Engineer: The target is an Lrp/AsnC family transcriptional regulator from the Asgard group, possibly just one domain of it, and the binder is an antibody Fv.

The target sequence is: MADKKYRAYILLRLSNVGKEWDVVDRIKELFERSLVSYGVPVYGAWDIMVEVSYTQLDQLDSIVTQIREDNILGDAIEETTTMVGARATFPWD

The starting Fv is: VH: EVQLVESGGGLVQPGGSLRLSCATSGYLFNNIQMHWMRQAPGKGLEWVAGIRLGIDYKSYADSVKGRFTISVDKSKNTLYLQMNSLRAEDTAVYYCARDNFGYGPGPLQLHVVWGQGTLVTVSS VL: DIQMTQSPSSLSASVGDRVTITCRASQDISKLLNWYQQKPGKAPKLLIYYASRLQSGVPSRFSGSGSGTDYTLTISSLQPEDFATYYCQQRDDTPRTFGAGTKVEIK

Predicted structure:
């Protein structure tokens, strides 16, 4: 039986303007598409949104930690916050 | 500086089992991936299985899914591949590899490091 | 699964020649592609990662390029130690599939 898959959205604020696609590209390099399915620069209070798929909350915590501790990303990222999907499935899937 | 040494290969009959070990001299960080690859005699490279440390994420090639299990014992710095229900087409040199994504100590960053390989022969 | 089509399967070349090897992925892999060199009886060795980044210690005569689905490894002036088999591997998703390999032989 397949476990339910959950989604979360990591929002990143960057220290420097103009680095958004470099950060997205590094995150794509760090994680398989099955774990991190989407990343895009956004407008507003945050600079980047990343979509994460996980089956256990500890996986999500570990993904956030690995992003923040990465030796290339660590200096580029000022702050992150995580929005956890309220349901195991999205209505539009 | 990081060394990977495989062991546990040998001759086994079809349907048999073997467990491969990969001893590593380097510290296993939570953002490192470990992989098993294989190469049949005279053939190309094939990815077999992978594990991400710290996330508890395992993945397998379709040809081995349900028969092979990848695992890590961080206290022993050792990667394992449990191979069950072996078939003739599983005959290969098996390599372990570490992919650290540029993470790690030191001035030289080796993104992917391979072991020397261990031979598994599945024959009746 | 992402299929990797590598060409040619083999080539003969002389020292000093420019050699080009290609890989095509069955879908966009966002430059998440490694190139390996393998000599007989030895484990593969990483040459290029992220399509174009040279691994530390690899001679500058090796270079990689490409994006999307099409990727190229170039050896600008072939040396005697470069006669080997070369493989591409995508790392965009699992399974991390390899190309079939290109054997570079002495002409």

Where is the site?

Analyst: It spans a helix and loop from Asp25 to Leu35, and another stretch from Gln59 to Asn71. Antibody residues carry H: or L: and are numbered sequentially along each chain; unprefixed residues are the target's. All structures and outcomes here are computed, not measured. Each trial is compared with the parent, the best design so far.

Engineer: What's the binding outcome of H:Y103A with H:L108G, both in CDR-H3?

Analyst: A predicted improvement, so both carry forward. H:Tyr103 only grazes Glu69 and Asn71, alanine still grazes Asn71, and H:108 makes no steady contact either way. L:Asp93 gains a hydrogen bond to the Ser34 backbone, but the L:Arg96 salt bridge to Glu32 goes. The contacts don't clearly explain the gain.

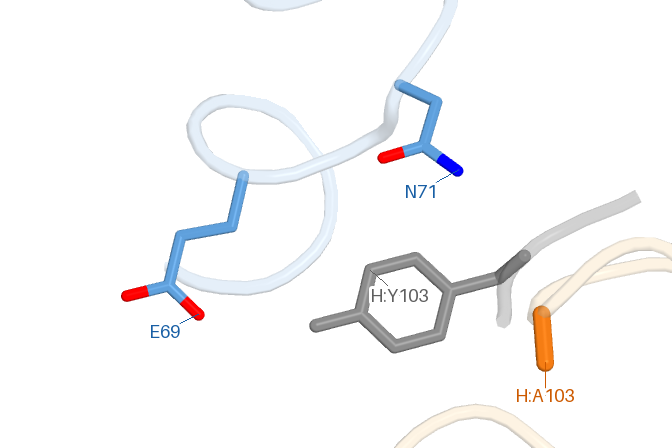
H:Y103A near Glu69 and Asn71, with the old side chain gray, the new one orange and target residues blue. Only one of the repeated predictions is pictured each time, with dashes for its possible hydrogen bonds; the text counts only contacts that most of the models share.

Engineer: Is the CDR-H2 variant with H:R52K and H:D56F stronger or weaker than the parent?

Analyst: Weaker, by prediction. H:Arg52 pairs with Glu32, rests against Phe31, and hydrogen-bonds to Gln66 and the Leu30 backbone. Lysine keeps the salt bridge but not those hydrogen bonds, while H:Phe56 finds no lasting partner. Positive charge alone may not replace arginine's broad hydrogen-bonding group.

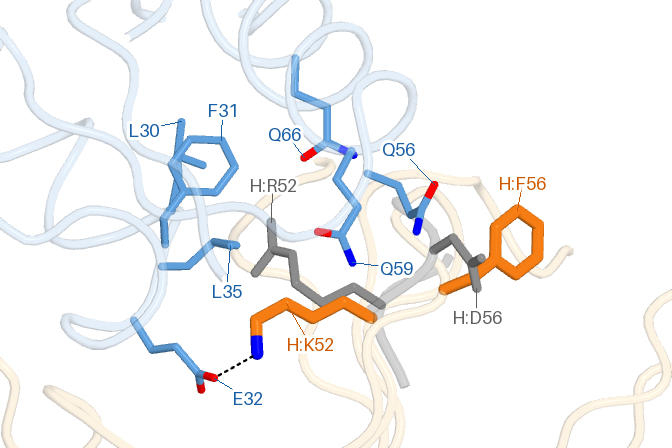
H:R52K and H:D56F with Leu30, Phe31, Glu32, Gln59 and Gln66.

Engineer: Tell me if H:N30L with H:R52L compromises binding.

Analyst: Yes, severely in the prediction, which yields no reliable bound arrangement. In the parent, the H:Asn30 backbone in CDR-H1 bonds to Gln66. Leucine at H:52 cannot make arginine's polar interactions, a plausible cause, though the substitutions aren't separated.

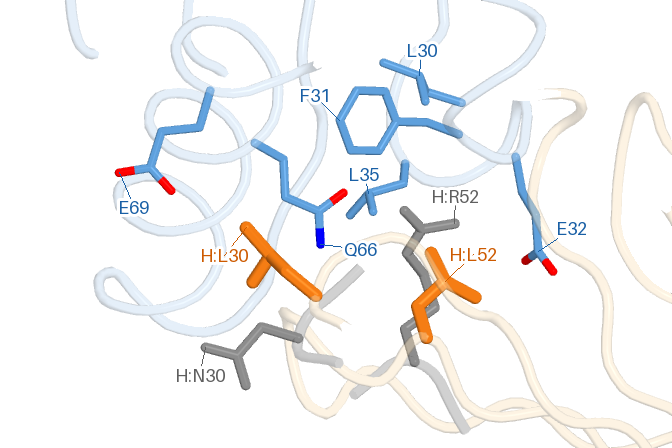
H:R52L and H:N30L with Leu30, Phe31, Glu32 and Gln66.

Engineer: What does L:D93E, in CDR-L3, do to binding?

Analyst: It reduces predicted binding. Aspartate lies against Arg33 and hydrogen-bonds to both the side chain and backbone of Ser34. Glutamate holds none of this. The charge is unchanged, so the extra length probably spoils the fit.

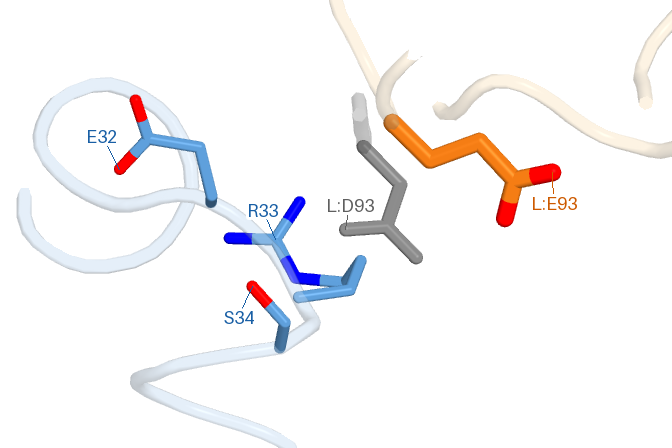
L:D93E beside Glu32, Arg33 and Ser34.

Engineer: Does L:D93Y with L:T94K make a stronger binder or a weaker one?

Analyst: A far weaker one is predicted, with no dependable placement on the target. The parent's L:Asp93 engages Arg33 and Ser34, and L:Thr94 sits against Glu32. Both replacements are larger and may crowd this loop.

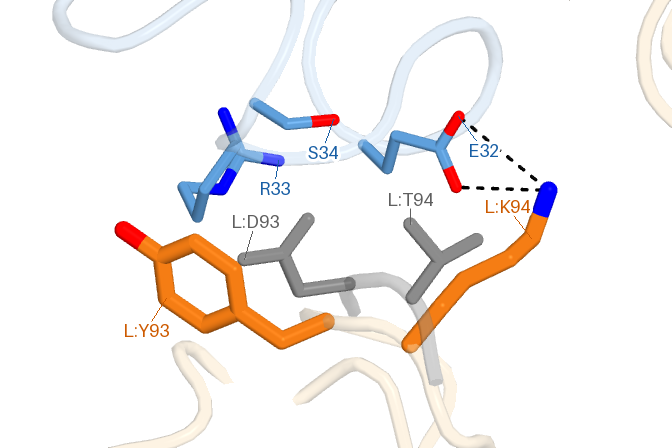
L:D93Y and L:T94K beside Glu32, Arg33 and Ser34.

Engineer: Does H:R52Y compromise binding?

Analyst: It doesn't; it strengthens predicted binding and joins the parent. Arginine's salt bridge and hydrogen bonds go, but tyrosine lies against Phe31 and Glu32 and bonds to the Glu32 backbone. H:Tyr57 now also touches and hydrogen-bonds to Glu32. A ring with a hydroxyl seems to suit this partly nonpolar spot. However, L:Asp93 now sits near Glu32, a like charge.

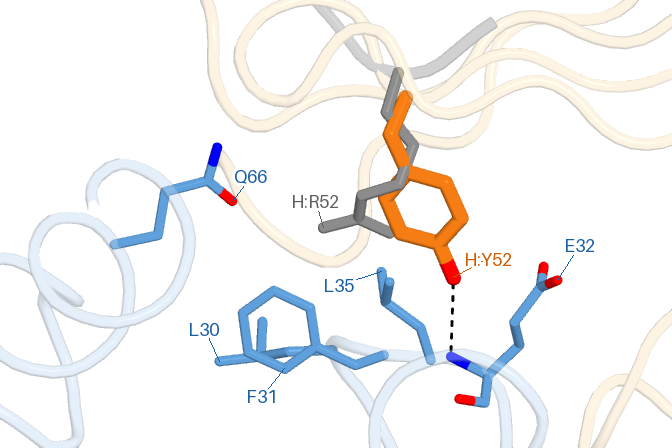
H:R52Y with Leu30, Phe31, Glu32, Leu35 and Gln66.

Engineer: What's the outcome of L:D93N with L:T94A?

Analyst: A predicted improvement, and both are kept. Asparagine preserves aspartate's size and Ser34 bonds, sheds the negative charge, and adds a bond to the Arg33 backbone. Alanine gives up threonine's hydrogen bond to Glu32, while H:Tyr52 gains one. Relieved repulsion is plausible, but neither substitution can take sole credit.

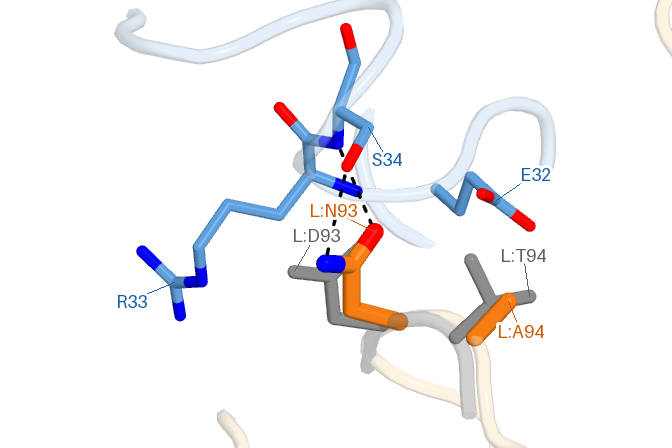
L:D93N and L:T94A beside Glu32, Arg33 and Ser34.

Engineer: Stronger or weaker with H:Y57S and H:Q109Y?

Analyst: Much weaker, as modelled. H:Tyr57 in CDR-H2 covers Glu32 and Leu35 and hydrogen-bonds to Glu32. Serine retains only Leu35, and H:Tyr52 loses its bond to the Glu32 side chain. H:109 in CDR-H3 has no stable contact before or after, so suspicion falls on H:57.

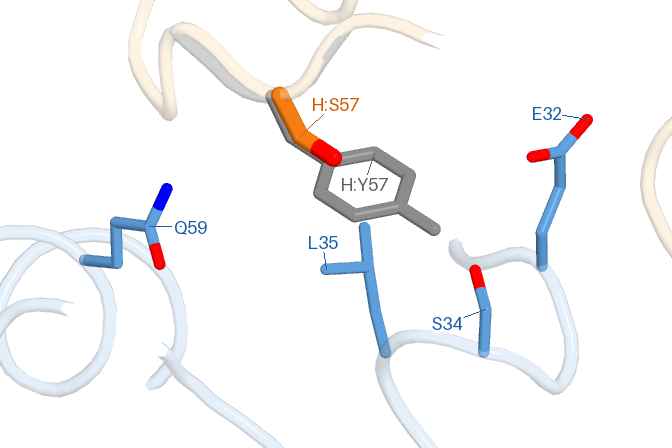
H:Y57S with Glu32, Ser34, Leu35 and Gln59.

Engineer: Tell me if H:N30L with H:F101G hurts binding.

Analyst: Yes, predicted binding falls. The backbone bonds survive, from H:30 to Gln66 and from H:101 in CDR-H3 to Arg26. Glycine, though, loses phenylalanine's contact with Glu29 and may loosen the loop. The H:Tyr52 bond to the Glu32 side chain also goes, as does the L:Ser30 bond to Lys28.

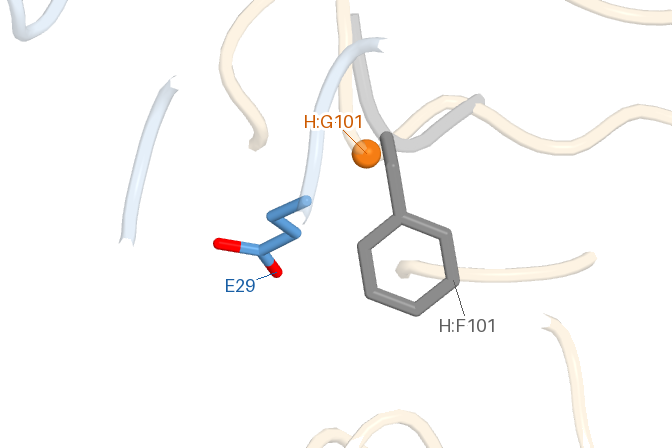
H:F101G beside Glu29.

Engineer: What comes of H:Y52N with H:I55L?

Analyst: A large predicted reduction. Asparagine abandons Glu32 and Leu35 and just brushes Gln66, probably too short to stand in for tyrosine. Leucine at H:55 keeps Ile63 but trades Phe31 and Gln59 for Ser62. Either change could contribute.

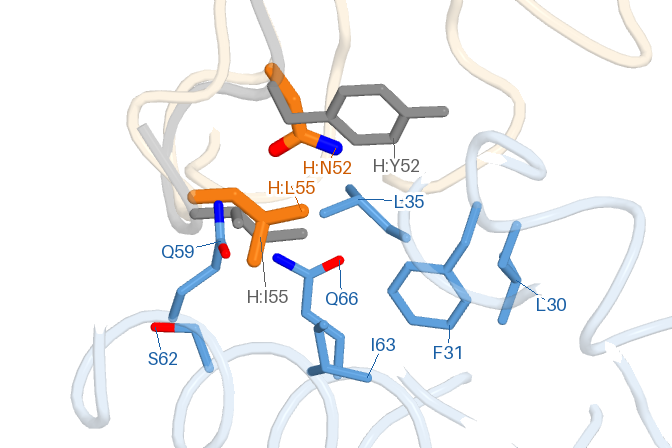
H:I55L and H:Y52N with Phe31, Leu35, Gln59, Ser62, Ile63 and Gln66.

Engineer: Which describes H:Y57Q with H:F101D, stronger or weaker?

Analyst: Far weaker in the prediction. Glutamine keeps Leu35 but loses Glu32. Aspartate forms a salt bridge with Arg26, yet gives up the backbone bond to it and the contact with Glu29. The new charge pair apparently cannot offset these losses.

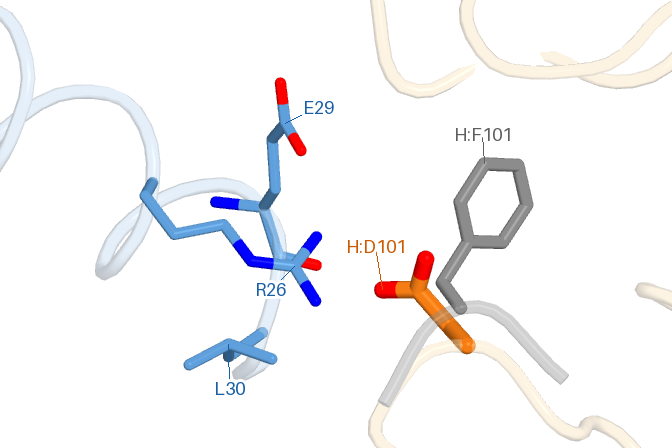
H:F101D with Arg26, Glu29 and Leu30.

Engineer: Does H:Y57V compromise binding?

Analyst: Yes, predicted binding drops sharply. Valine touches Leu35 and Gln59 but not Glu32, and H:Tyr52 again loses its bond to that side chain. Nonpolar contact with Leu35 seems insufficient.

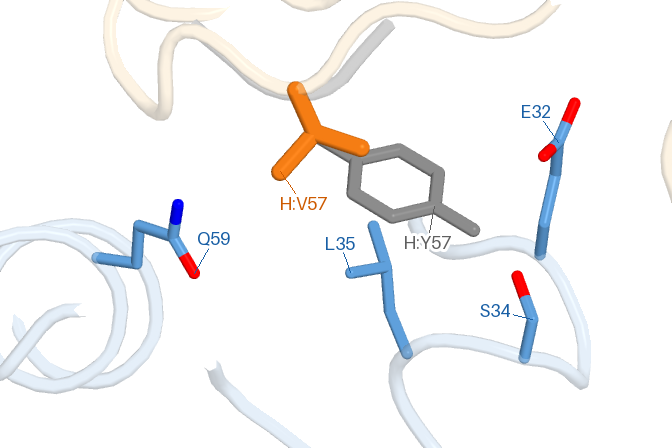
H:Y57V with Glu32, Ser34, Leu35 and Gln59.

Engineer: What's the outcome of L:Y50F, in CDR-L2?

Analyst: No meaningful predicted shift, so the parent stays. Tyrosine only skims Asp25 and Glu29, and phenylalanine settles against Asp25. The hydroxyl appears dispensable here.

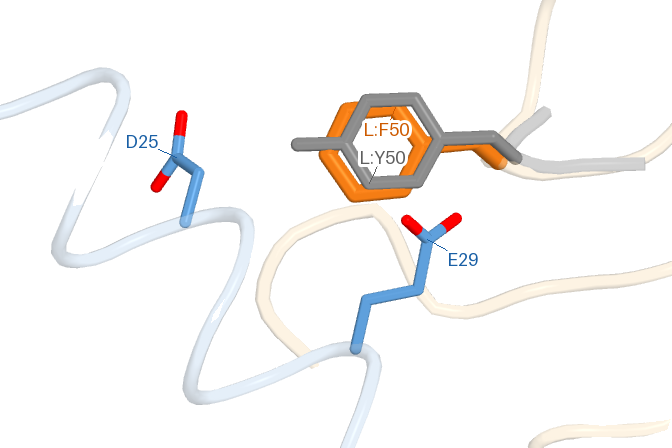
L:Y50F beside Asp25 and Glu29.

Engineer: Is H:N31Y, in CDR-H1, stronger or weaker than the parent?

Analyst: Weaker, by prediction. Tyrosine keeps asparagine's contact with Gln66 and adds packing and a hydrogen bond with Glu69. But bonds are lost from H:Asn30 to Gln66, H:Tyr52 to the Glu32 side chain, and L:Ser30 to Lys28. The larger residue may nudge the whole Fv.

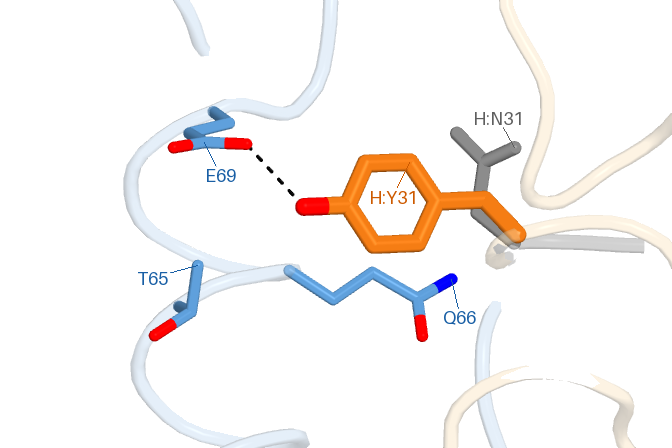
H:N31Y with Thr65, Gln66 and Glu69.

Engineer: Tell me if H:Y57S alone compromises binding.

Analyst: Yes, heavily in the prediction, so the earlier drop does not require H:Q109Y. Serine again keeps Leu35 and loses Glu32, and the H:Tyr52 bond to the Glu32 side chain goes too. A hydroxyl without the ring's reach seems inadequate.

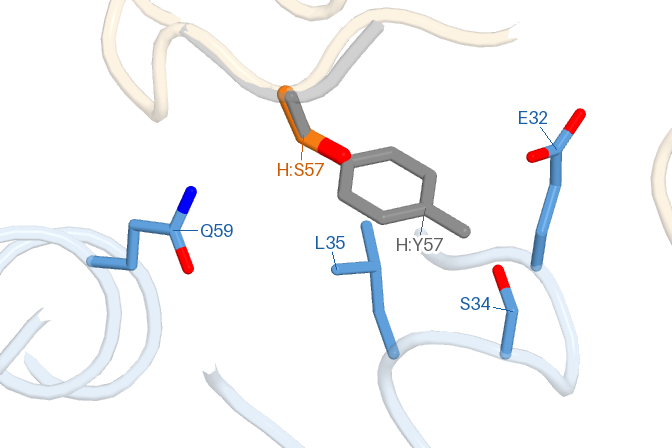
H:Y57S with Glu32, Ser34, Leu35 and Gln59.

Engineer: Which design is best overall?

Analyst: The one carrying H:R52Y, H:Y103A, H:L108G, L:D93N and L:T94A. It is predicted to bind far better than the start, with a confidently modelled interface.

Its sequence is: VH: EVQLVESGGGLVQPGGSLRLSCATSGYLFNNIQMHWMRQAPGKGLEWVAGIYLGIDYKSYADSVKGRFTISVDKSKNTLYLQMNSLRAEDTAVYYCARDNFGAGPGPGQLHVVWGQGTLVTVSS VL: DIQMTQSPSSLSASVGDRVTITCRASQDISKLLNWYQQKPGKAPKLLIYYASRLQSGVPSRFSGSGSGTDYTLTISSLQPEDFATYYCQQRDNAPRTFGAGTKVEIK

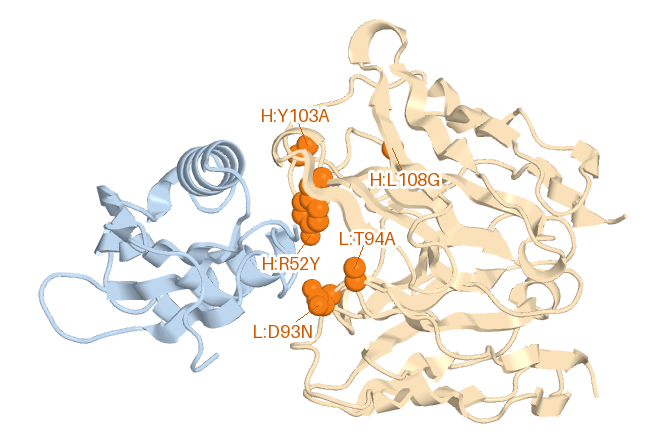
The final complex, with the target pale blue, the binder pale orange and side chains that differ from the start as orange spheres.

Engineer: So what does this target want from a binder?

Analyst: The predictions favor tyrosines at H:52 and H:57, both covering Glu32 and Leu35 and hydrogen-bonding to Glu32. At L:93 they favor a short polar side chain for Arg33 and Ser34, with asparagine beside L:Ala94 faring best.

Around that core, the favored design sets H:Ile55 against Phe31, Gln59 and Ile63, H:Phe101 against Glu29, and H:Asn31 against Gln66. L:Asp92 pairs with Arg33, and L:Ser30 and L:Leu32 meet Lys28. Small residues are accommodated at H:103 and H:108, and either tested ring at L:50.

The predictions argue against removing the ring at H:57, lengthening L:93 or putting tyrosine at H:31. Paired trials also caution against lysine, leucine or asparagine at H:52 and glycine or aspartate at H:101. A new contact at the edge appears to be a poor trade for a looser hold on the loop from Glu32 to Leu35.